# A nanobody against a Frigoribacterium PASTA domain-containing protein

The starting design is a 114-residue nanobody that sits against a helix of its target, a PASTA domain-containing protein from Frigoribacterium, and reaches the neighbouring loop and strands. All structures here, and all verdicts on whether a mutation helps, hurts or preserves binding, are computed rather than measured.

Target sequence: MESLKGTAQKAVEDAAGEALNGAGITTDGTLPASFPADVPLVEGTTRGGGAGPDGTGWVAQIAVSGADQFAVAQQQLEAAGYTASGVDADADSGFGTFTGATYRVVLTVSTDGDGQVLATYVVTPV

Starting nanobody: QVQLVESGGGLVQAEGSLRLSCLVSGDISFGGPVGWYRQAPGKQREFVARINVFLNTKYADSVRGRFTISKDNSKKTLYLQMGSLQPEDTAVYYCRLDRKGEYWGQGTQVTVSS

Structure prediction before any mutation:
């Protein structure tokens, strides 16, 4: 059972749709080669990701140890110069938007249908 | 002008298989949740399956293990592979897209005979 709140789930899905602009994601353990190297990602096992055409955006999904990893991911982004907004986090999930000089990141951490906790980064140019 | 067009329905014997397709066209990205619903005569439309942009799937209990949802983003096409079909699966099947609004196809008839 997914743990992310319905409004946050819709927001991250909408952001991913805009970023991917018709492209899909993979779940083969790799990130797209074009994924911005200067967006810090939380430690974990890469599930996969995707890239939209012509730089419209990117998705990365990282399997993490628990929902508390949202706070870790947030701290990494803030240390890299991102400003958080709309943060909504609890014991089971987290959601927030992070705006930096080059990229906007929508971040969620939540449990998927298989019980795996995923950190999902949707990255778009500002 | 978003349009969803289902195809692949038909008459099939019990225990048979069908693959439904839903082509999404128009000025909308194929990035929101997409899914299948069905409606048998005299019954309410019911959820069958959905898949989101992250490839997470959900199935109604009545079809789990027998039906598989998938999509091909390059073709903007949603699929439903239906196996082990039973007469109770007889219905009009509709595809649905949730992307800045709710969009439905016109439906395709599936009839499962004993």
């Amino acid at each position: 059972m997914e743990s992310l709140k319905g409004t946050a789930q819709k927001a991250v899905e909408d952001a991913a749709g805009e970023a991917l602009n018709g492209a899909g994601i993979t779940t083969d353990g790799t990130l797209p080669a074009s994924f911005p190297a200067d967006v810090p990602l939380v430690e974990g096992t890469t599930r996969g990701g995707g890239a939209g055409p012509d730089g419209t955006g990117w998705v990365a999904q990282i399997a993490v140890s628990g929902a508390d990893q949202f706070a870790v991911a947030q701290q990494q982004l803030e240390a890299a110069g991102y400003t958080a907004s709309g943060v909504d986090a609890d014991a089971d999930s987290g959601f927030g938007t992070f705006t930096g000089a080059t990229y906007r990141v929508v971040l969620t951490v939540s449990t998927d249908g298989d019980g795996q906790v995923l950190a999902t980064y949707v990255v778009t140019p500002v | 002008q978003v349009q969803l067009v289902e195809s692949g329905g038909g008459l099939v014997q019990a225990e048979g298989s069908l693959r439904l397709s839903c082509l999404v066209s128009g000025d909308i990205s194929f990035g929101g949740p997409v899914g299948w619903y069905r409606q048998a005569p005299g019954k309410q439309r019911e959820f069958v399956a959905r898949i989101n942009v992250f490839l997470n799937t959900k199935y109604a209990d009545s079809v789990r293990g027998r039906f598989t949802i998938s999509k091909d983003n390059s073709k903007k096409t949603l699929y439903l592979q239906m196996g082990s079909l039973q007469p109770e699966d007889t219905a009009v099947y509709y595809c649905r897209l949730d992307r800045k609004g709710e969009y439905w196809g016109q439906g395709t008839q599936v009839t499962v005979s004993s």

Numbering runs sequentially along each chain, with no antibody scheme applied.

In the binder's CDR2, Phe54 lies against target Val12, Glu13 and Ala16 on the helix, Ile25 in the loop, and Val59, Gln61 and Thr120 on the strands. It also makes a backbone hydrogen bond with target Arg47. Beside it, binder Asn52 hydrogen-bonds to target Glu13, Val53 rests on target Glu13 and Ala16, and Leu55 touches target Ile25.

Outside CDR2, the binder's Pro33 in CDR1 meets target Glu13, and its framework Asn73 meets target Ala23. In CDR3, Arg99 forms salt bridges with target Asp14 and Glu18, and Lys100 also pairs with that glutamate.

Each candidate is one mutation of the template, meaning the best design so far. Mutations always refer to the binder.

## CDR2 and the neighbouring CDR1

The first candidate is Asn56Thr, and the predicted call is that it does essentially nothing to binding. In CDR2, Asn56 only grazes target Glu2 and Arg47, and threonine finds no lasting partner. Elsewhere, binder Arg99 gains a hydrogen bond to the target's Gly17 backbone, while binder Asn73 loses touch with target Ala23. Position 56 seems too peripheral for this polar swap to matter, and the template stays as it is.

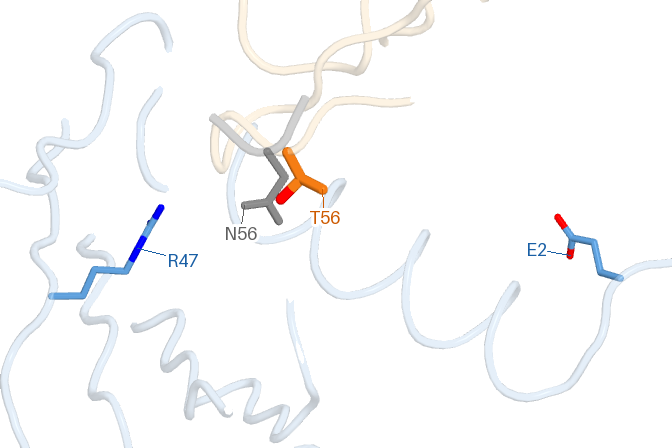
Asn56Thr near target Glu2 and Arg47, with the old side chain gray, the new one orange and target residues blue, as in all the close-ups. Dashes in these pictures mark polar contacts in a single prediction; the description keeps to bonds found in a majority of the models.

The thing to know about Phe54Ala is that it is predicted to weaken the interaction severely. A ring spanning the target's helix, loop and strands shrinks to a methyl group, and no reliable pose emerges. Presumably alanine leaves that largely nonpolar patch uncovered. The template keeps Phe54.

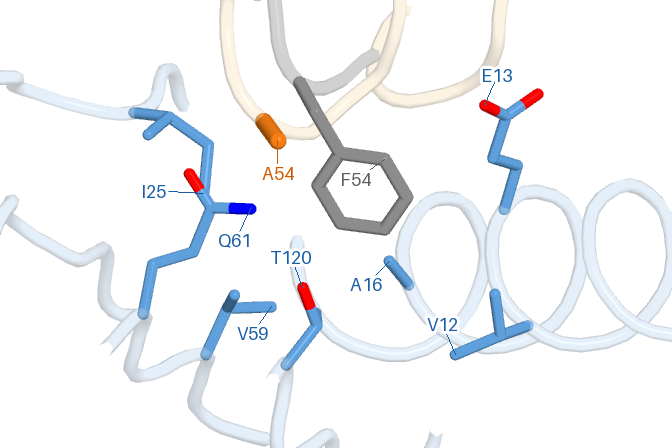
Phe54Ala with target Val12, Glu13, Ala16, Ile25, Val59, Gln61 and Thr120.

If the binder takes on Gly31Asn, its complex with the target is expected to form more readily. This CDR1 glycine only brushes target Glu13 and Gly17. Asparagine settles against target Gly17 and Gly22 and hydrogen-bonds to the backbone of Gly22 and Ala23. Binder Asn73 also gains a bond to that Gly22 backbone, although binder Arg99 stops resting on target Gly17.

Glycine and alanine leave a loop's backbone accessible, so a small amide is a plausible match for this part of the target. Gly31Asn is carried forward into the template.

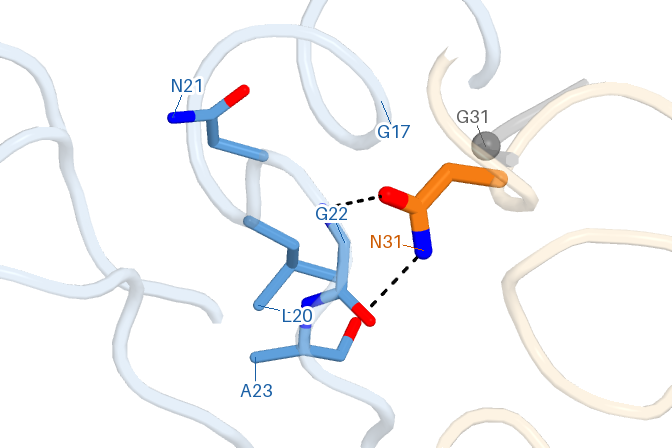
Gly31Asn with target Gly17, Leu20, Asn21, Gly22 and Ala23.

## The tip of CDR2

The Val53Met variant is predicted to bind far less tightly than the template. Methionine still touches target Glu13 and Ala16, but the nanobody shifts. Binder Arg50 now forms a salt bridge with target Glu13, while binder Asn56 and Thr57 reach target Asp112 and Gly113, respectively.

In exchange, binder Asn31 comes off target Gly17, Leu55 leaves target Ile25, and Asn73 loses its bond to target Gly22. The longer side chain may not fit the original arrangement, and the new contacts apparently fail to compensate. Val53 stays.

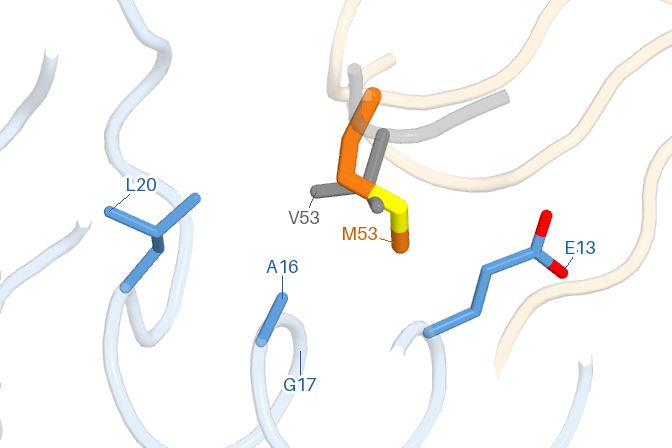
Val53Met with target Glu13, Ala16, Gly17 and Leu20.

Modelling says Leu55Trp greatly weakens the interface. Leucine makes a simple hydrophobic contact with target Ile25, whereas the tryptophan variant has no trustworthy placement. A large, rigid indole may be hard to accommodate beside the target loop, so the template retains leucine.

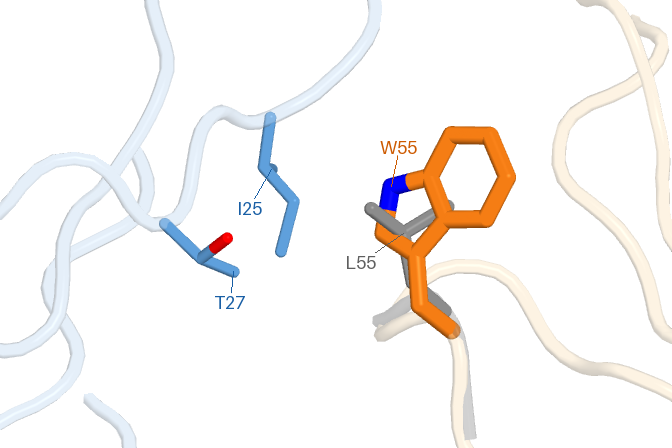
Leu55Trp with target Ile25 and Thr27.

Next comes Phe54Tyr, and the predicted call is a large drop in binding. In the current template, Phe54 contacts target Val12, Glu13, Ala16, Val59, Gln61 and Thr120. Tyrosine adds only a hydroxyl, yet the complex no longer takes a dependable pose. One reading is that the site has neither room nor a partner for a polar group at the ring's tip. The mutation is dropped.

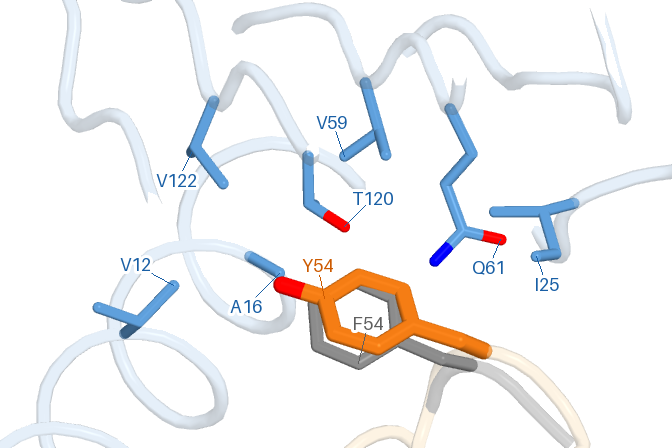
Phe54Tyr with target Val12, Ala16, Ile25, Val59, Gln61, Thr120 and Val122.

What to know about Phe54Lys is that the computed interaction is much weaker. The ring's contacts across the helix and strands give way to an uncertain pose. Target Glu13 might look like a partner for lysine, but a flexible, charged chain is probably a poor way to cover target Val12, Ala16 and Val59. The template is unchanged.

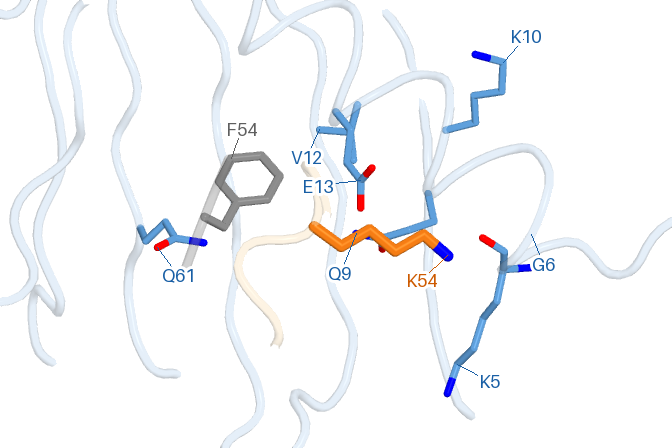
Phe54Lys laid onto the earlier design's pose, with target Lys5, Gly6, Gln9, Lys10, Val12, Glu13 and Gln61.

## CDR1 and the target loop

With Asn31Asp, the complex is expected to form less readily. Aspartate keeps the contact with target Gly17 but loses the one with Gly22, along with the backbone hydrogen bonds to Gly22 and Ala23. Binder Asn73 also slips off target Ala23. Aspartate has nearly the shape of asparagine but normally cannot donate a side-chain hydrogen bond, which suggests that the amide NH2 matters. Asn31 remains.

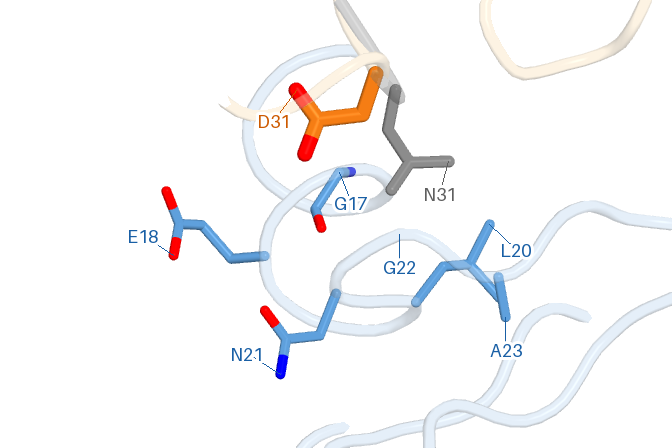
Asn31Asp with target Gly17, Glu18, Leu20, Asn21, Gly22 and Ala23.

The Asn31Ile variant should, by prediction, bind less tightly than the template. Isoleucine touches target Gly22 but gives up the Gly17 contact and asparagine's backbone bonds, and binder Asn73 loses its own bond to target Gly22. Glycine, aspartate and isoleucine all lack a side-chain donor, which may be why each trails asparagine. The template keeps its amide.

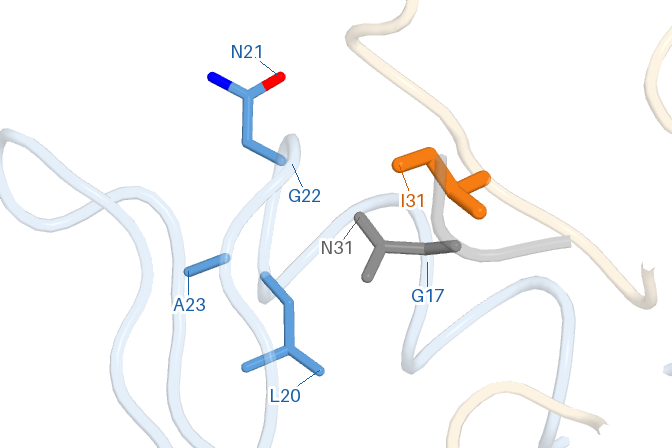
Asn31Ile with target Gly17, Leu20, Asn21, Gly22 and Ala23.

## CDR2 along the target helix and strands

The model has Phe54Leu weakening the interface sharply. Leucine still reaches target Val12, Ala16, Val59 and Thr120, and it makes backbone hydrogen bonds with Arg47 and Gln61, but it no longer packs against Glu13 or Gln61. Binder Asn31 and Asn73 lose their bonds to target Ala23 and Gly22, respectively, and binder Val53 leaves target Glu13.

Hydrophobicity alone therefore seems insufficient. Taken together, the substitutions suggest a site suited to a flat, wholly nonpolar ring, and Phe54 stays.

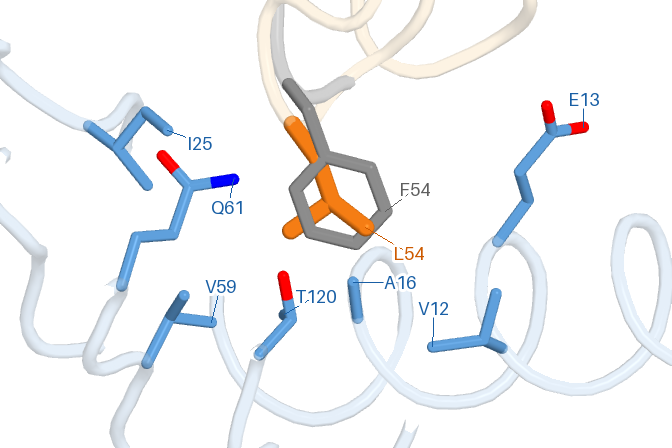
Phe54Leu with target Val12, Glu13, Ala16, Ile25, Val59, Gln61 and Thr120.

For Val53Arg, the predicted call is much poorer binding. Valine fits against target Glu13 and Ala16, while the arginine variant cannot be placed with confidence. A salt bridge to that glutamate is tempting on paper, but the side chain may simply be too long for a spot so near the helix. It is not kept.

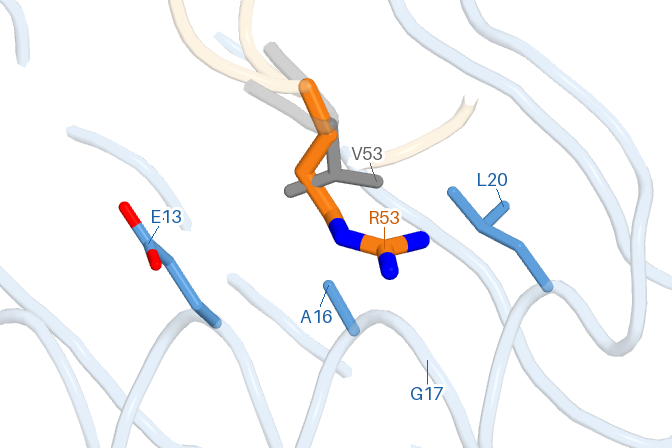
Val53Arg with target Glu13, Ala16, Gly17 and Leu20.

The main point about Val53Ile is that it weakens the modelled interaction. Isoleucine preserves the contacts with target Glu13 and Ala16 and adds Leu20. However, binder Asn31 and Asn73 both lose their bonds to the target's Gly22 backbone, and Asn73 comes off target Ala23. One extra carbon appears to gain local packing at the expense of the loop contacts, so the template keeps valine.

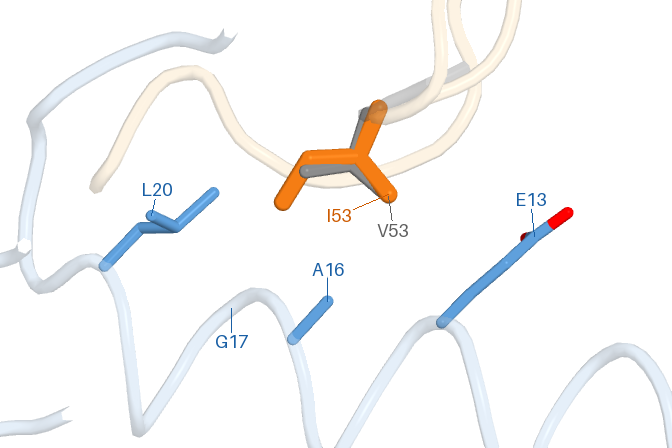
Val53Ile with target Glu13, Ala16, Gly17 and Leu20.

If the binder undergoes Val53Leu, the complex is predicted to form far less readily. Leucine touches target Glu13 and Ala16 just as valine does, so the contacts do not explain the loss. This candidate is set aside.

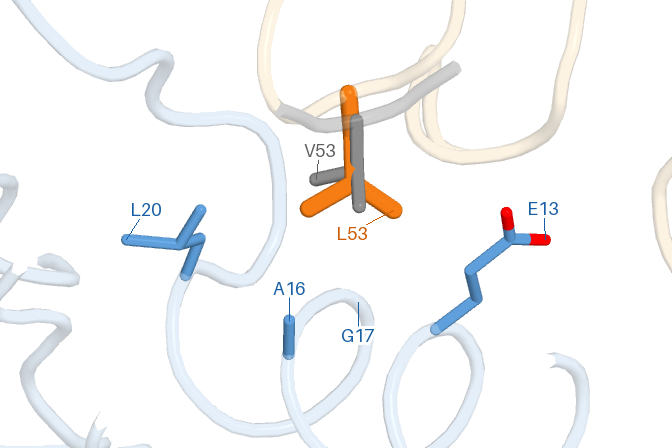
Val53Leu with target Glu13, Ala16, Gly17 and Leu20.

The Leu55Phe variant is expected to bind much less tightly than the template. Leucine's contact with target Ile25 is lost to a pose too uncertain to interpret. As with tryptophan, the likely problem is a rigid ring where a smaller aliphatic group fits. Leu55 is retained.

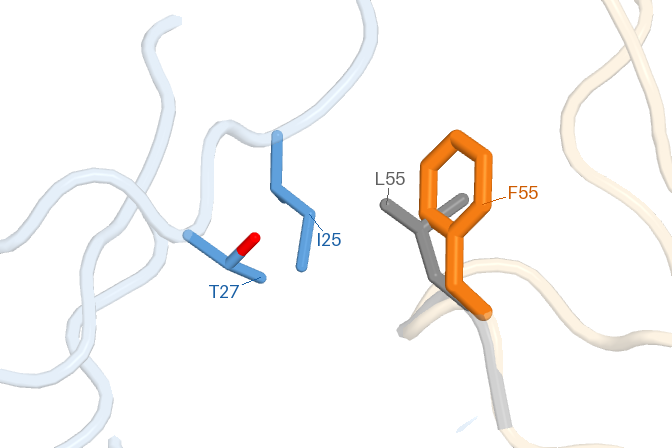
Leu55Phe with target Ile25 and Thr27.

Modelling says Val53Asp strengthens the interface. Aspartate trades valine's contacts with target Glu13 and Ala16 for one with Leu20. Binder Phe54 now also reaches target Val122, and binder Arg99 rests on target Gly17 and hydrogen-bonds to its backbone. Binder Asn52 stops packing against target Glu13 but keeps its hydrogen bond.

Aspartate makes no salt bridge, so the contacts give no direct reason to credit its charge. Perhaps a short side chain that stays clear of target Glu13 and Ala16 lets the neighbouring residues seat better. Val53Asp joins Gly31Asn in the template.

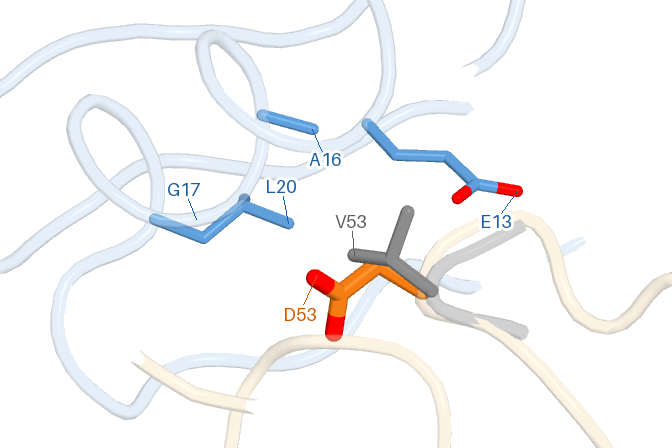
Val53Asp with target Glu13, Ala16, Gly17 and Leu20.

On to Asp53Phe, where the predicted call is a steep fall in binding. Aspartate's neighbour, target Leu20, might seem to invite a hydrophobic ring, but phenylalanine yields no convincing pose. Every residue tried here that is larger than valine fares worse, which points to limited room. Asp53 stays.

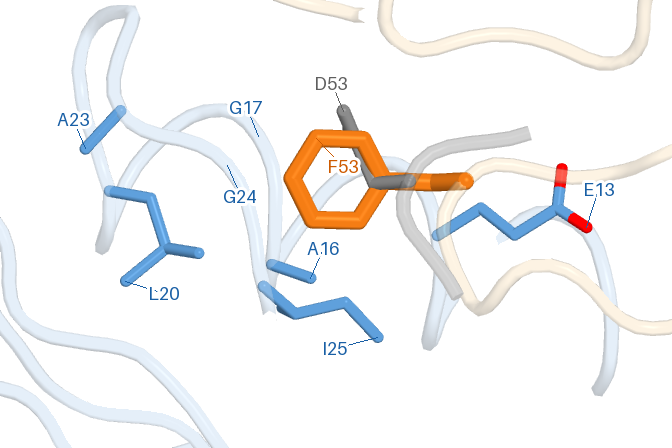
Asp53Phe with target Glu13, Ala16, Gly17, Leu20, Ala23, Gly24 and Ile25.

## CDR1 beside the target helix

The thing to know about Pro33Ala is that it greatly weakens the predicted interaction. In this template, proline only skims target Glu13, and alanine holds no steady contact. The losses show up elsewhere: binder Phe54 leaves target Val122, and binder Arg99 loses its bond to the target's Gly17 backbone. Proline restricts backbone geometry, so its role may be to hold CDR1 in a shape that supports the other loops. Pro33 is kept.

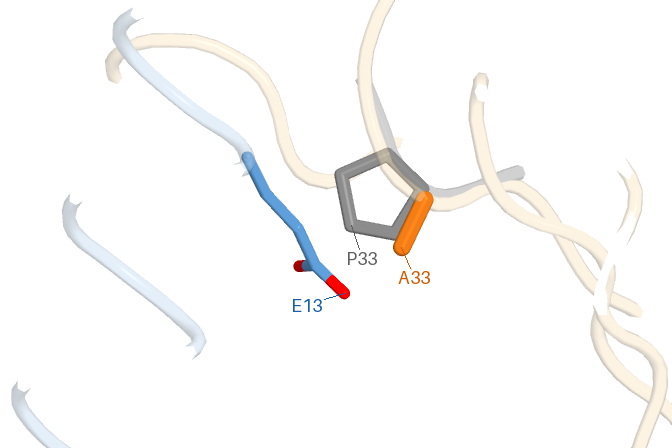
Pro33Ala with target Glu13.

## What this target wants from a binder

The best design overall is Gly31Asn + Val53Asp. It is predicted to bind far better than the start, and its interface is modelled with confidence.

Final nanobody: QVQLVESGGGLVQAEGSLRLSCLVSGDISFNGPVGWYRQAPGKQREFVARINDFLNTKYADSVRGRFTISKDNSKKTLYLQMGSLQPEDTAVYYCRLDRKGEYWGQGTQVTVSS

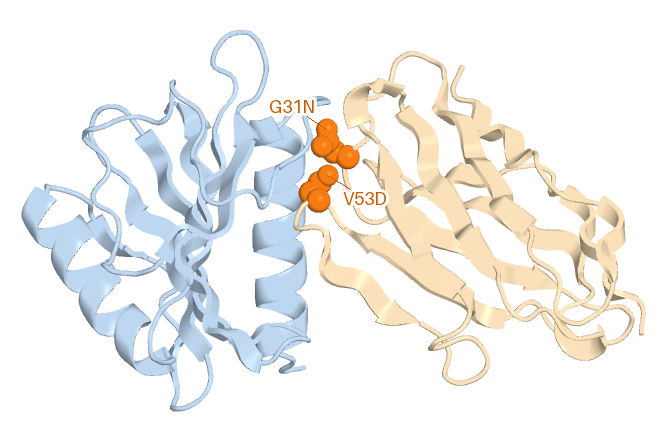
The whole final complex, with the target pale blue, the binder pale orange and the side chains that differ from the start as orange spheres.

The predictions favor phenylalanine at binder position 54, covering the patch around target Val12, Ala16, Val59, Thr120 and Val122. Its neighbours do best with modest side chains: aspartate at 53 against target Leu20, and leucine at 55 against target Ile25.

At the target loop, they favor an amide at binder position 31, which joins binder Asn73 in hydrogen-bonding to the Gly22 and Ala23 backbone. They also favor proline at 33, despite its slight direct contact. Binder Asn52 bonds to target Glu13, and binder Arg99 and Lys100 pair with target Glu18, but none of these, nor Asn73, is tested by mutation.

The changes to avoid, on these predictions, are smaller, aliphatic, hydroxylated or charged replacements for binder Phe54, extra bulk at 53, aromatic rings at 55, and loss of the amide at 31 or the proline at 33. Position 56 appears to accept either asparagine or threonine.